# Side-chain replacements in a nanobody against a Winogradskyella DUF3298 and DUF4163 domain-containing protein

Target sequence: MQFETTSLDKDFEADISITYDSTLGKDELSKTINTNIEKAILQNVSSNENAEHLKDVANAFNKEYLDFKTQFEEAAEPKWELHIETEKTYQSEDVITIAISTYEFKGGAHGNDAISFLNLNAKTGQTFEFKDSIKDIEAFKSVAKAHFIKSLEAEYKNGKMEDFFFGKQFQLAENIGYTEDGIVLLYNIYEIASYDRGYTEFVIPFAELDGVLILN

Starting nanobody (VHH): QVQLVESGGGLVQAGGSLRLSCAASGFLSISNFMGWYRQAPGKEREFVAAITWSGGSTYYADSVKGRFTISRDNAKNTVYLQMNSLKPEDTAVYYCAVNKFKFNLDNTEYAYWGQGTQVTVSS

The two are predicted to dock like this:
Amino acid sequence: MQFETTSLDKDFEADISITYDSTLGKDELSKTINTNIEKAILQNVSSNENAEHLKDVANAFNKEYLDFKTQFEEAAEPKWELHIETEKTYQSEDVITIAISTYEFKGGAHGNDAISFLNLNAKTGQTFEFKDSIKDIEAFKSVAKAHFIKSLEAEYKNGKMEDFFFGKQFQLAENIGYTEDGIVLLYNIYEIASYDRGYTEFVIPFAELDGVLILN
Amino acid sequence: QVQLVESGGGLVQAGGSLRLSCAASGFLSISNFMGWYRQAPGKEREFVAAITWSGGSTYYADSVKGRFTISRDNAKNTVYLQMNSLKPEDTAVYYCAVNKFKFNLDNTEYAYWGQGTQVTVSS
Repeated sequence: MQFETTSLDKDFEADISITYDSTLGKDELSKTINTNIEKAILQNVSSNENAEHLKDVANAFNKEYLDFKTQFEEAAEPKWELHIETEKTYQSEDVITIAISTYEFKGGAHGNDAISFLNLNAKTGQTFEFKDSIKDIEAFKSVAKAHFIKSLEAEYKNGKMEDFFFGKQFQLAENIGYTEDGIVLLYNIYEIASYDRGYTEFVIPFAELDGVLILN
Repeated sequence: QVQLVESGGGLVQAGGSLRLSCAASGFLSISNFMGWYRQAPGKEREFVAAITWSGGSTYYADSVKGRFTISRDNAKNTVYLQMNSLKPEDTAVYYCAVNKFKFNLDNTEYAYWGQGTQVTVSS
């Protein structure tokens, strides 16, 4: 199955770029996949709850900026920014994973930077939650915790568990997906640490998950 | 700890070409951009080029568009900067960097840096 990239990045006053993956096919599976990709992106950028298409999101963001600029000209610098990018991180006979990256800046100290994973059944085109692909949840949690600790040791500056989870116990990431190297766990900014730590991310090789996953 | 090692700098005549390499250890991350910044004497460090984890998206400063090409070899965890049609104003120390934030490429407070490699372009 081949994928292509579509871009929306022209004729805006705000700094807007939207680049996303879609499949080339015209069959029902391809249509379902493309519908679910756009739906997932829209769910991550819900500045307009009634938006049916990504172009509507871009147009609404730009209009909001222009309205703000007209009312508060001095505060309209630097320009507002909306950036959306997808990357296909995995494709097998059974699973397709798309990473969805979003950035929104409307002034202030910094923008909002976020990543989520869209996991698709490659045979039906339907979205699934990663938790539903786990056969043995306790084994998965145990392996994930061990890998989190390994990733801390590899980052010599940040090698202490106490700097994460705000003093609480280890928790699985909200965003988990497939990559060619294994299962990626991705903690968003603020999810388990302060802003200045950025994202926290690690990969569990598939070989360490034998008998733990339903799909791969 | 993220570690970045640049190589490939040197002296080259204007109009010439040079290829920089940056070998990375301690990460492979879909949440970061990997790329190049440069600093000429007496000037602030500036963005040059960045590439996504998949290599599907590339970004360039206006001053280098069409002359420089960034690429990535995931098997070697290495990023390359092919610099063609070099000009004296390209003379700088070139730094490999990993930004902790995917889209905020100008915010260098949160990036990890290599030691840099000197590029000198003679007229």

The site spans target strands carrying acidic residues (E85, E87, D113, E201) and hydrophobic ones (Y103, I115, F117), together with helix and loop residues around Y195. Initially, the binder's CDR1 lies against target E201, CDR2 hydrogen-bonds to E85 and E87, and CDR3 reaches from the strands to Y195. Numbering is sequential along each chain rather than following an antibody scheme. All structures and outcomes are computed predictions, not laboratory measurements.

## F101Y and N104Q

With F101Y and N104Q in CDR3, the candidate outperforms the starting design in silico. Binder Y101 retains the phenylalanine's packing against target I189 and Y195, loses G198, and adds a hydrogen bond to the Y195 backbone. Where N104 only grazes the target, the longer Q104 rests on target Y103 and hydrogen-bonds to D113 and Y195. Either replacement could account for the gain. Both carry forward into the reference, the best design so far, from which each candidate is made.

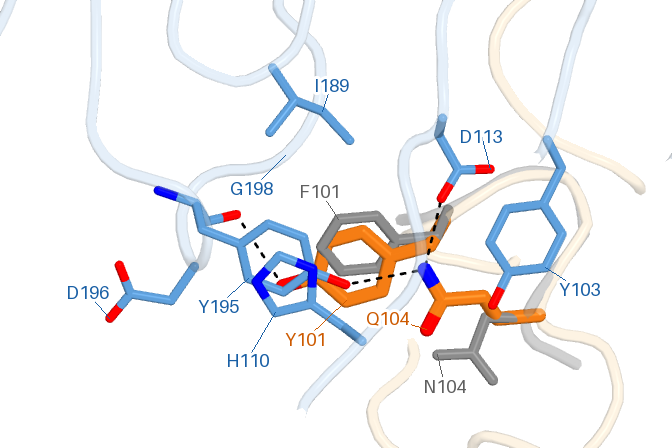
F101Y and N104Q near target Y103, D113, I189 and Y195, with old side chains gray, new ones orange and target residues blue. These views use one predicted model apiece and draw its polar contacts as dashes; the text counts only contacts that most of the models share.

## S31T, Y101Q and Q104R

Combining S31T in CDR1 with Y101Q and Q104R in CDR3 gives a candidate that underperforms the reference by a wide margin in silico. Binder T31 adds packing but loses its backbone hydrogen bond to target E201. Binder Q101 holds no lasting contact, and R104 merely brushes target Y103. Hydrogen bonds from binder K100 and F103 also disappear. Removing the ring at 101 is a plausible cause, though not an isolated one.

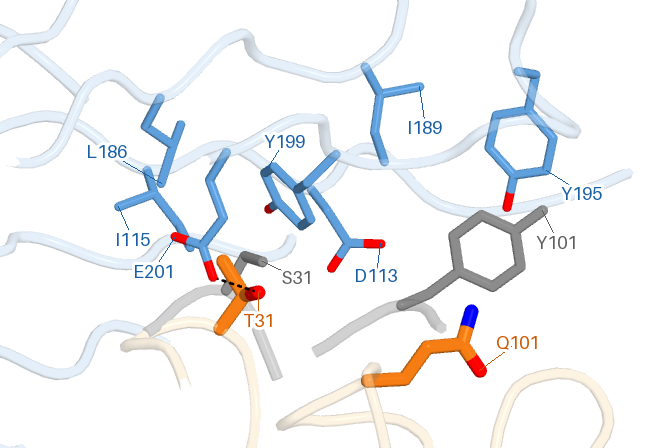
S31T and Y101Q with target I189, Y195, Y199 and E201.

## I30H

On its own, I30H in CDR1 underperforms severely in silico. Binder I30 sits against target T89, F117 and V184 while its backbone hydrogen-bonds to E201. The candidate cannot be placed reliably, suggesting that a polar imidazole is a poor substitute for an aliphatic side chain on this largely hydrophobic patch.

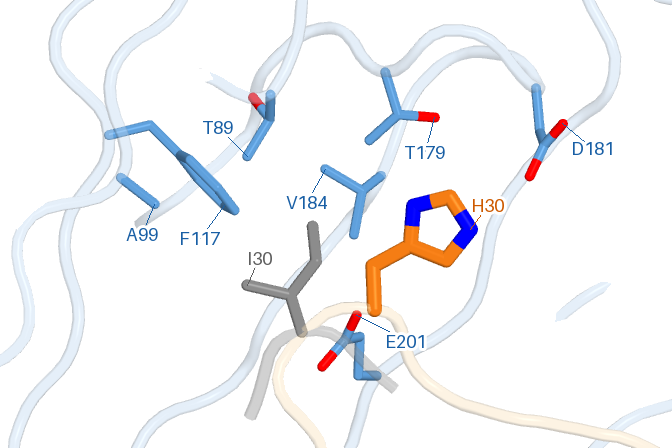
I30H overlaid on the reference pose, near target T89, F117 and V184.

## S54D and S57M

The CDR2 pair S54D and S57M underperforms the reference in silico. Binder S54 and S57 hydrogen-bond to target E87 and E85, respectively; after replacement, the nanobody adopts a different pose in which neither position keeps a stable contact. Aspartate may be repelled by the glutamates, and methionine lacks the hydroxyl that serine offers them.

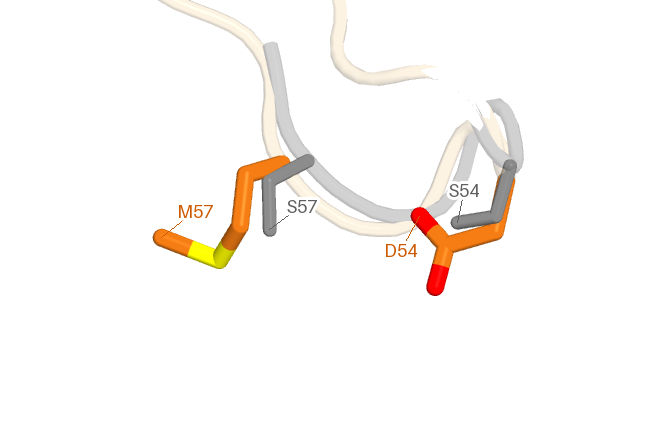
S54D and S57M, with the reference binder overlaid on the candidate's pose.

## Q104Y

In silico, the single CDR3 replacement Q104Y underperforms. Tyrosine preserves the glutamine's packing against target Y103 and its hydrogen bond to Y195, but not the bond to D113. That loss may contribute, or the rigid ring may simply be too bulky here.

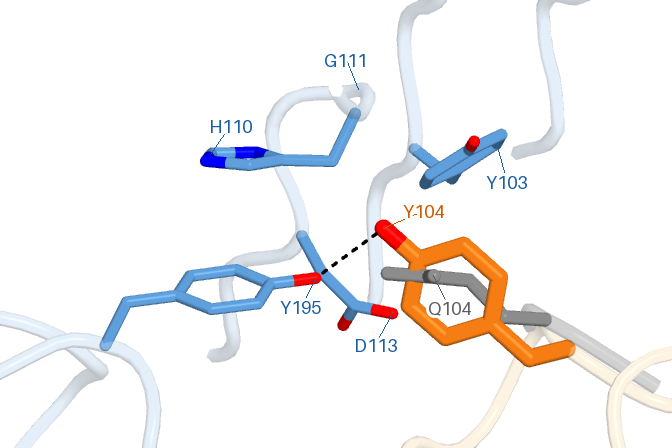
Q104Y beside target Y103, D113 and Y195.

## F27N, F103Y and Q104I

A candidate carrying F27N in CDR1 with F103Y and Q104I in CDR3 greatly underperforms in silico. In the reference, binder F27 contacts target V203, binder F103 nestles among target H83, E85, S101, T102 and Y103, and binder Q104 hydrogen-bonds to target D113 and Y195. No dependable pose emerges for the candidate. Lost packing at 27, a crowded hydroxyl at 103 and lost polar contacts at 104 are all possible causes.

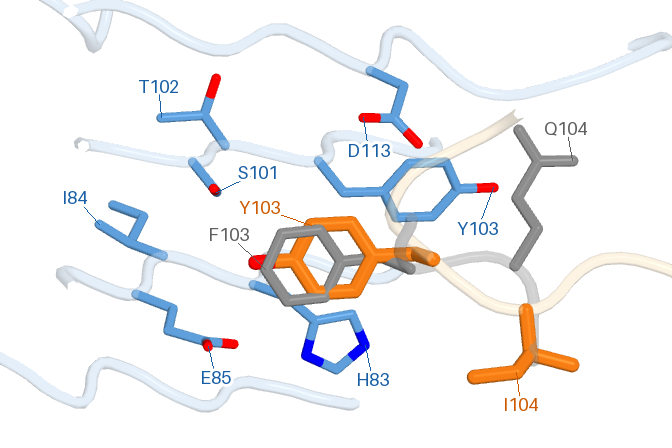
F103Y and Q104I among target H83, E85, S101, Y103 and D113.

## S29N, K100Y and Y101D

Together, S29N in CDR1 and K100Y and Y101D in CDR3 underperform heavily in silico. Binder S29 normally hydrogen-bonds to target E201, while binder K100 bonds to the target D196 backbone and lies against R197. The candidate's placement is too uncertain to interpret. Y101D is a reasonable suspect, since it trades the ring resting on target I189 and Y195 for a negative charge at an acidic site.

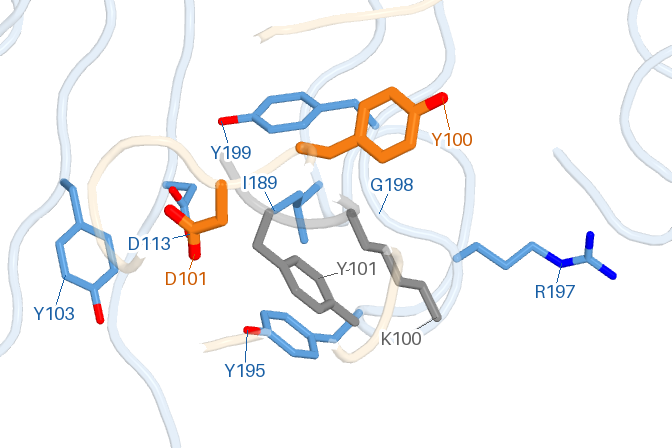
K100Y and Y101D superimposed on the reference pose, near target I189, Y195 and R197.

## S31D and Y112W

With S31D in CDR1 and Y112W in CDR3, the design underperforms sharply in silico. Binder S31 lies against target Y199 and hydrogen-bonds to E201 through both backbone and side chain, whereas binder Y112 scarcely reaches target E155. The candidate has no trustworthy pose, but replacing a hydroxyl with a carboxylate beside E201 seems the likelier problem.

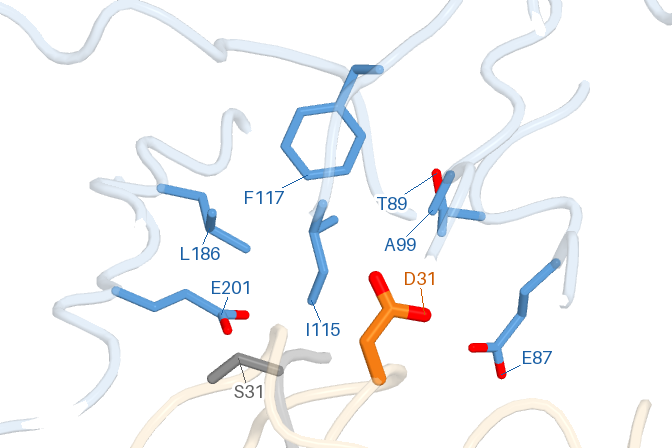
S31D laid onto the reference pose, with target I115, L186 and E201.

## S29G

The CDR1 replacement S29G outperforms the reference in silico and is carried forward. Glycine gives up the serine's hydrogen bond to target E201. Elsewhere, the binder K102 backbone gains a hydrogen bond to target D113, while binder Q104 loses its own. These contacts do not readily explain the improvement; glycine may let CDR1 adopt a more favorable backbone conformation.

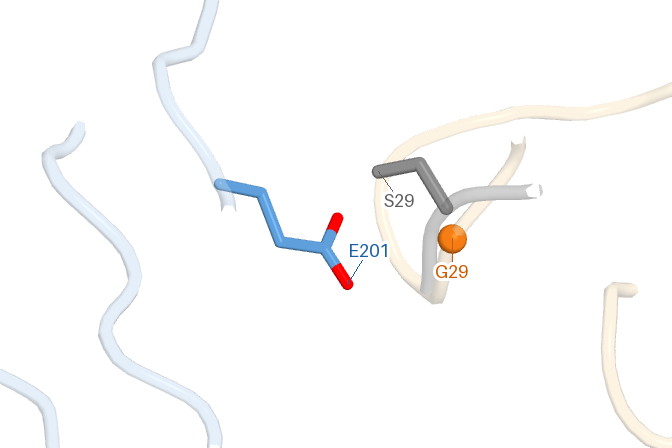
S29G next to target E201.

## Y101H and K102R

Against the updated reference, Y101H with K102R in CDR3 underperforms in silico. Binder H101 keeps the hydrogen bond to the target Y195 backbone, but exchanges packing on I189 for D196. Binder R102 forms a salt bridge with target D113 in place of the lysine's bridge to E87, and its backbone bond to D113 is lost. Binder I30 and W53 also leave target T89, and binder S54 switches from target E87 to E85. Reduced hydrophobic packing may be responsible, although the replacements cannot be separated.

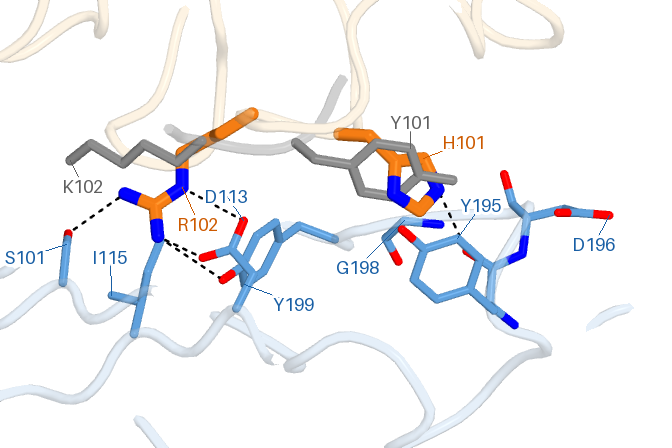
Y101H and K102R with target S101, D113, I115 and Y195.

## S31P

Introducing S31P into CDR1 makes the candidate underperform drastically in silico. Its pose is unresolved, so the explanation rests on chemistry. Proline has neither a hydroxyl nor a backbone NH, and so probably cannot reproduce the serine's hydrogen bonds to target E201. It may also distort the loop.

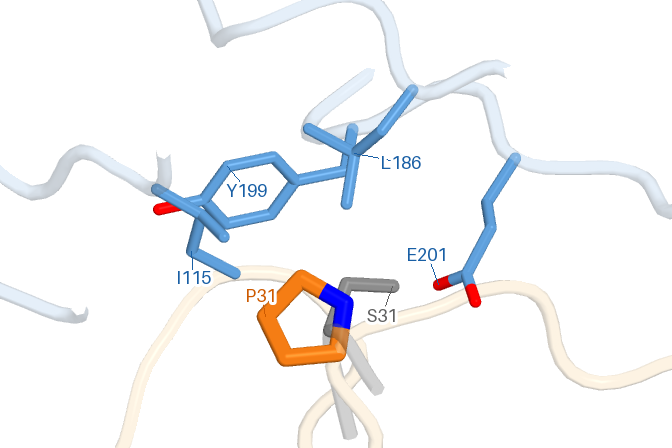
S31P overlaid on the reference pose, beside target Y199 and E201.

## S57G and Q104E

S57G in CDR2 with Q104E in CDR3 roughly matches the reference in silico, and neither is retained. Binder G57 loses the hydrogen bond to target E85. Binder E104 still lies against target Y103 and hydrogen-bonds to it instead of Y195, while binder K100 gains packing on target R197. Either the lost bonds matter little or the changes offset one another.

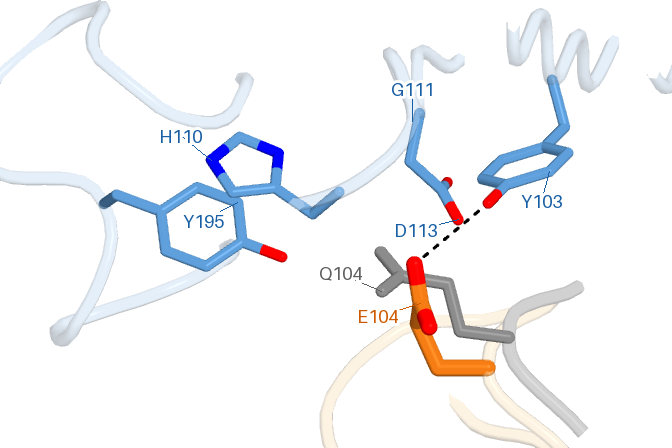
Q104E near target Y103, D113 and Y195.

## T52S

The CDR2 replacement T52S leaves performance in silico about unchanged, so the reference stands. Serine keeps the threonine's hydrogen bond to target E87 but no longer packs against it, which suggests that the methyl group contributes little.

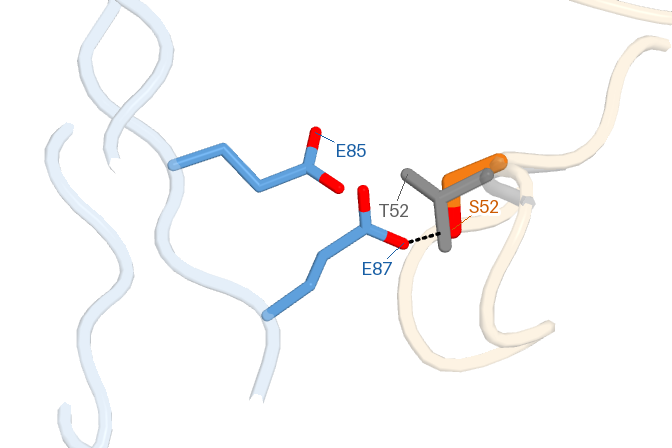
T52S with target E85 and E87.

## W53H

W53H, also in CDR2, performs on a par with the reference in silico and is not adopted. The tryptophan leans on target T89, whereas histidine contacts and hydrogen-bonds to E87. Binder K102 meanwhile loses its salt bridge to that glutamate, so gains and losses may cancel.

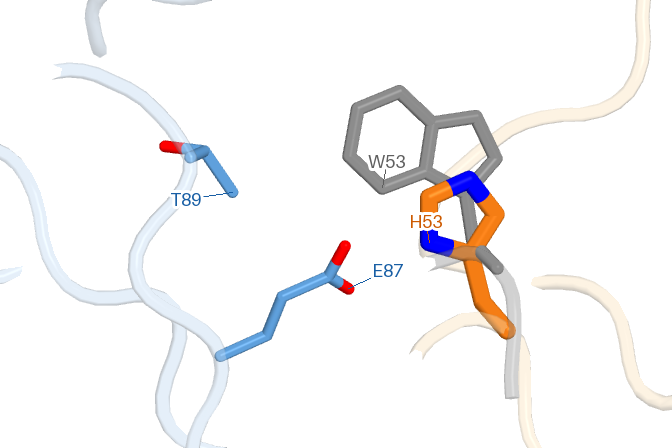
W53H beside target E87 and T89.

## F27W and Y59E

The candidate with F27W in CDR1 and Y59E in CDR2 underperforms by a large margin in silico. In the reference, binder F27 lies along target E201, F202 and V203, and binder Y59 hydrogen-bonds to target E85. The pose shifts, and neither new residue maintains contact. Backbone hydrogen bonds from binder Q1 to target A154 and from binder K102 to target D113 also vanish. Tryptophan's bulk, repulsion between the new glutamate and E85, or both could drive the shift.

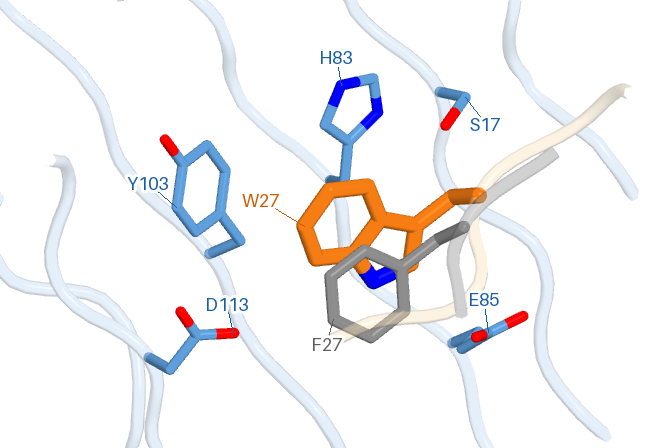
F27W with the reference binder laid onto the candidate's pose, near target H83, E85 and Y103.

## G29S and K102R

Pairing the CDR1 reversion G29S with K102R in CDR3 yields a candidate that strongly underperforms in silico. Binder S29 recovers its hydrogen bond to target E201. Binder R102 forms salt bridges with target E85 and E87 and adds packing on I115, although it lacks the lysine's backbone bond to D113. These mostly favorable-looking contacts do not explain so large a drop, but its direction agrees with the earlier preference for glycine at 29.

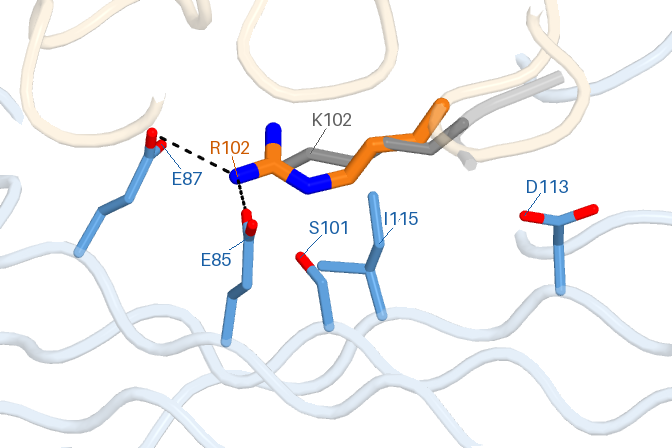
K102R among target E85, E87, S101, D113 and I115.

## F33L, K102R and Q104S

With F33L in CDR1 and K102R and Q104S in CDR3, the candidate outperforms the reference in silico, and all three replacements are kept. Binder R102 moves the salt bridge from target E87 to E85 and adds packing on I115, while preserving the S101 contacts and the backbone bond to D113. Binder L33 loses the phenylalanine's marginal contact with target E85, and binder S104 gives up target Y103 and Y195, only skimming D113. The binder G55 backbone gains a hydrogen bond to target E87 as binder W53 leaves target T89.

Of the arginine candidates, only this one retains the backbone bond to D113. Smaller residues at 33 and 104 may give arginine room to settle, but no single replacement can be credited.

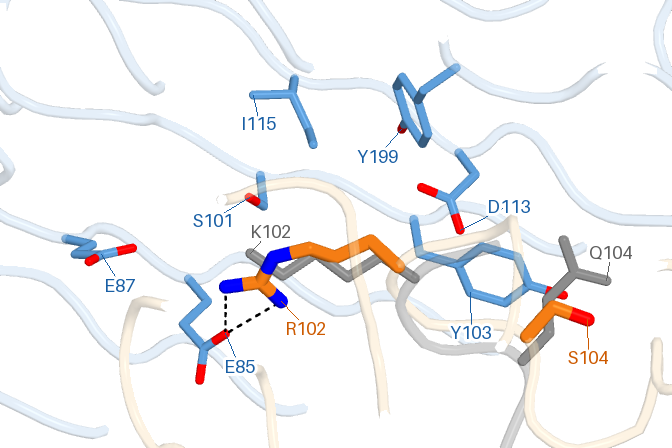
K102R and Q104S with target E85, S101, Y103, D113 and I115.

## The final design

The best design overall carries S29G, F33L, F101Y, K102R and N104S relative to the start. It far outperforms the starting nanobody in silico, and its interface is predicted with confidence.

Final sequence: QVQLVESGGGLVQAGGSLRLSCAASGFLGISNLMGWYRQAPGKEREFVAAITWSGGSTYYADSVKGRFTISRDNAKNTVYLQMNSLKPEDTAVYYCAVNKYRFSLDNTEYAYWGQGTQVTVSS

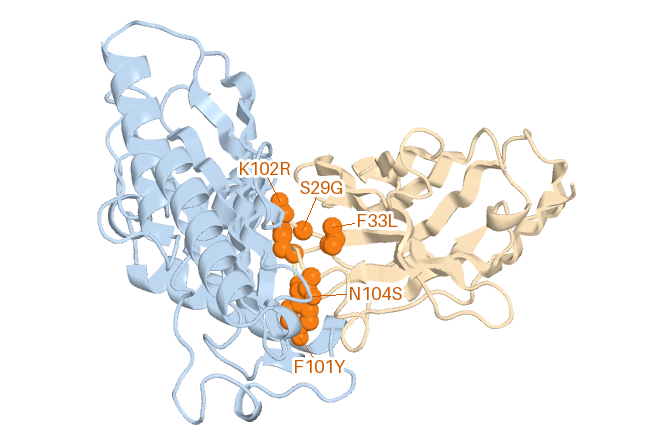
The final complex, with the target pale blue, the binder pale orange and side chains that differ from the start as orange spheres.

## What the target favors in a binder

In CDR1, the predictions favor glycine at 29, a hydrophobic isoleucine at 30 against target F117 and V184, and serine at 31, whose hydroxyl and backbone both engage target E201. Binder F27 adds packing around target V203. In CDR2, neutral hydrogen-bond donors such as binder S54 and Y59 suit target E85 and E87, while serine at 52 and histidine at 53 are tolerated.

In CDR3, the favored arrangement is a basic residue between aromatic rings. Binder Y101 covers target I189 and Y195, and binder F103 fits the strand surface around target H83 and Y103. Position 102 pairs with a target glutamate while its backbone bonds to D113. Arginine there comes out ahead only alongside L33 and S104, and position 104 need not make close contacts itself.

The predictions argue most directly against histidine at 30, proline at 31 and tyrosine at 104. Evidence from combined replacements, which is less certain, also disfavors removing the ring at 101 and placing acidic residues at binder positions 31, 54 or 59, where they would face the target's glutamates.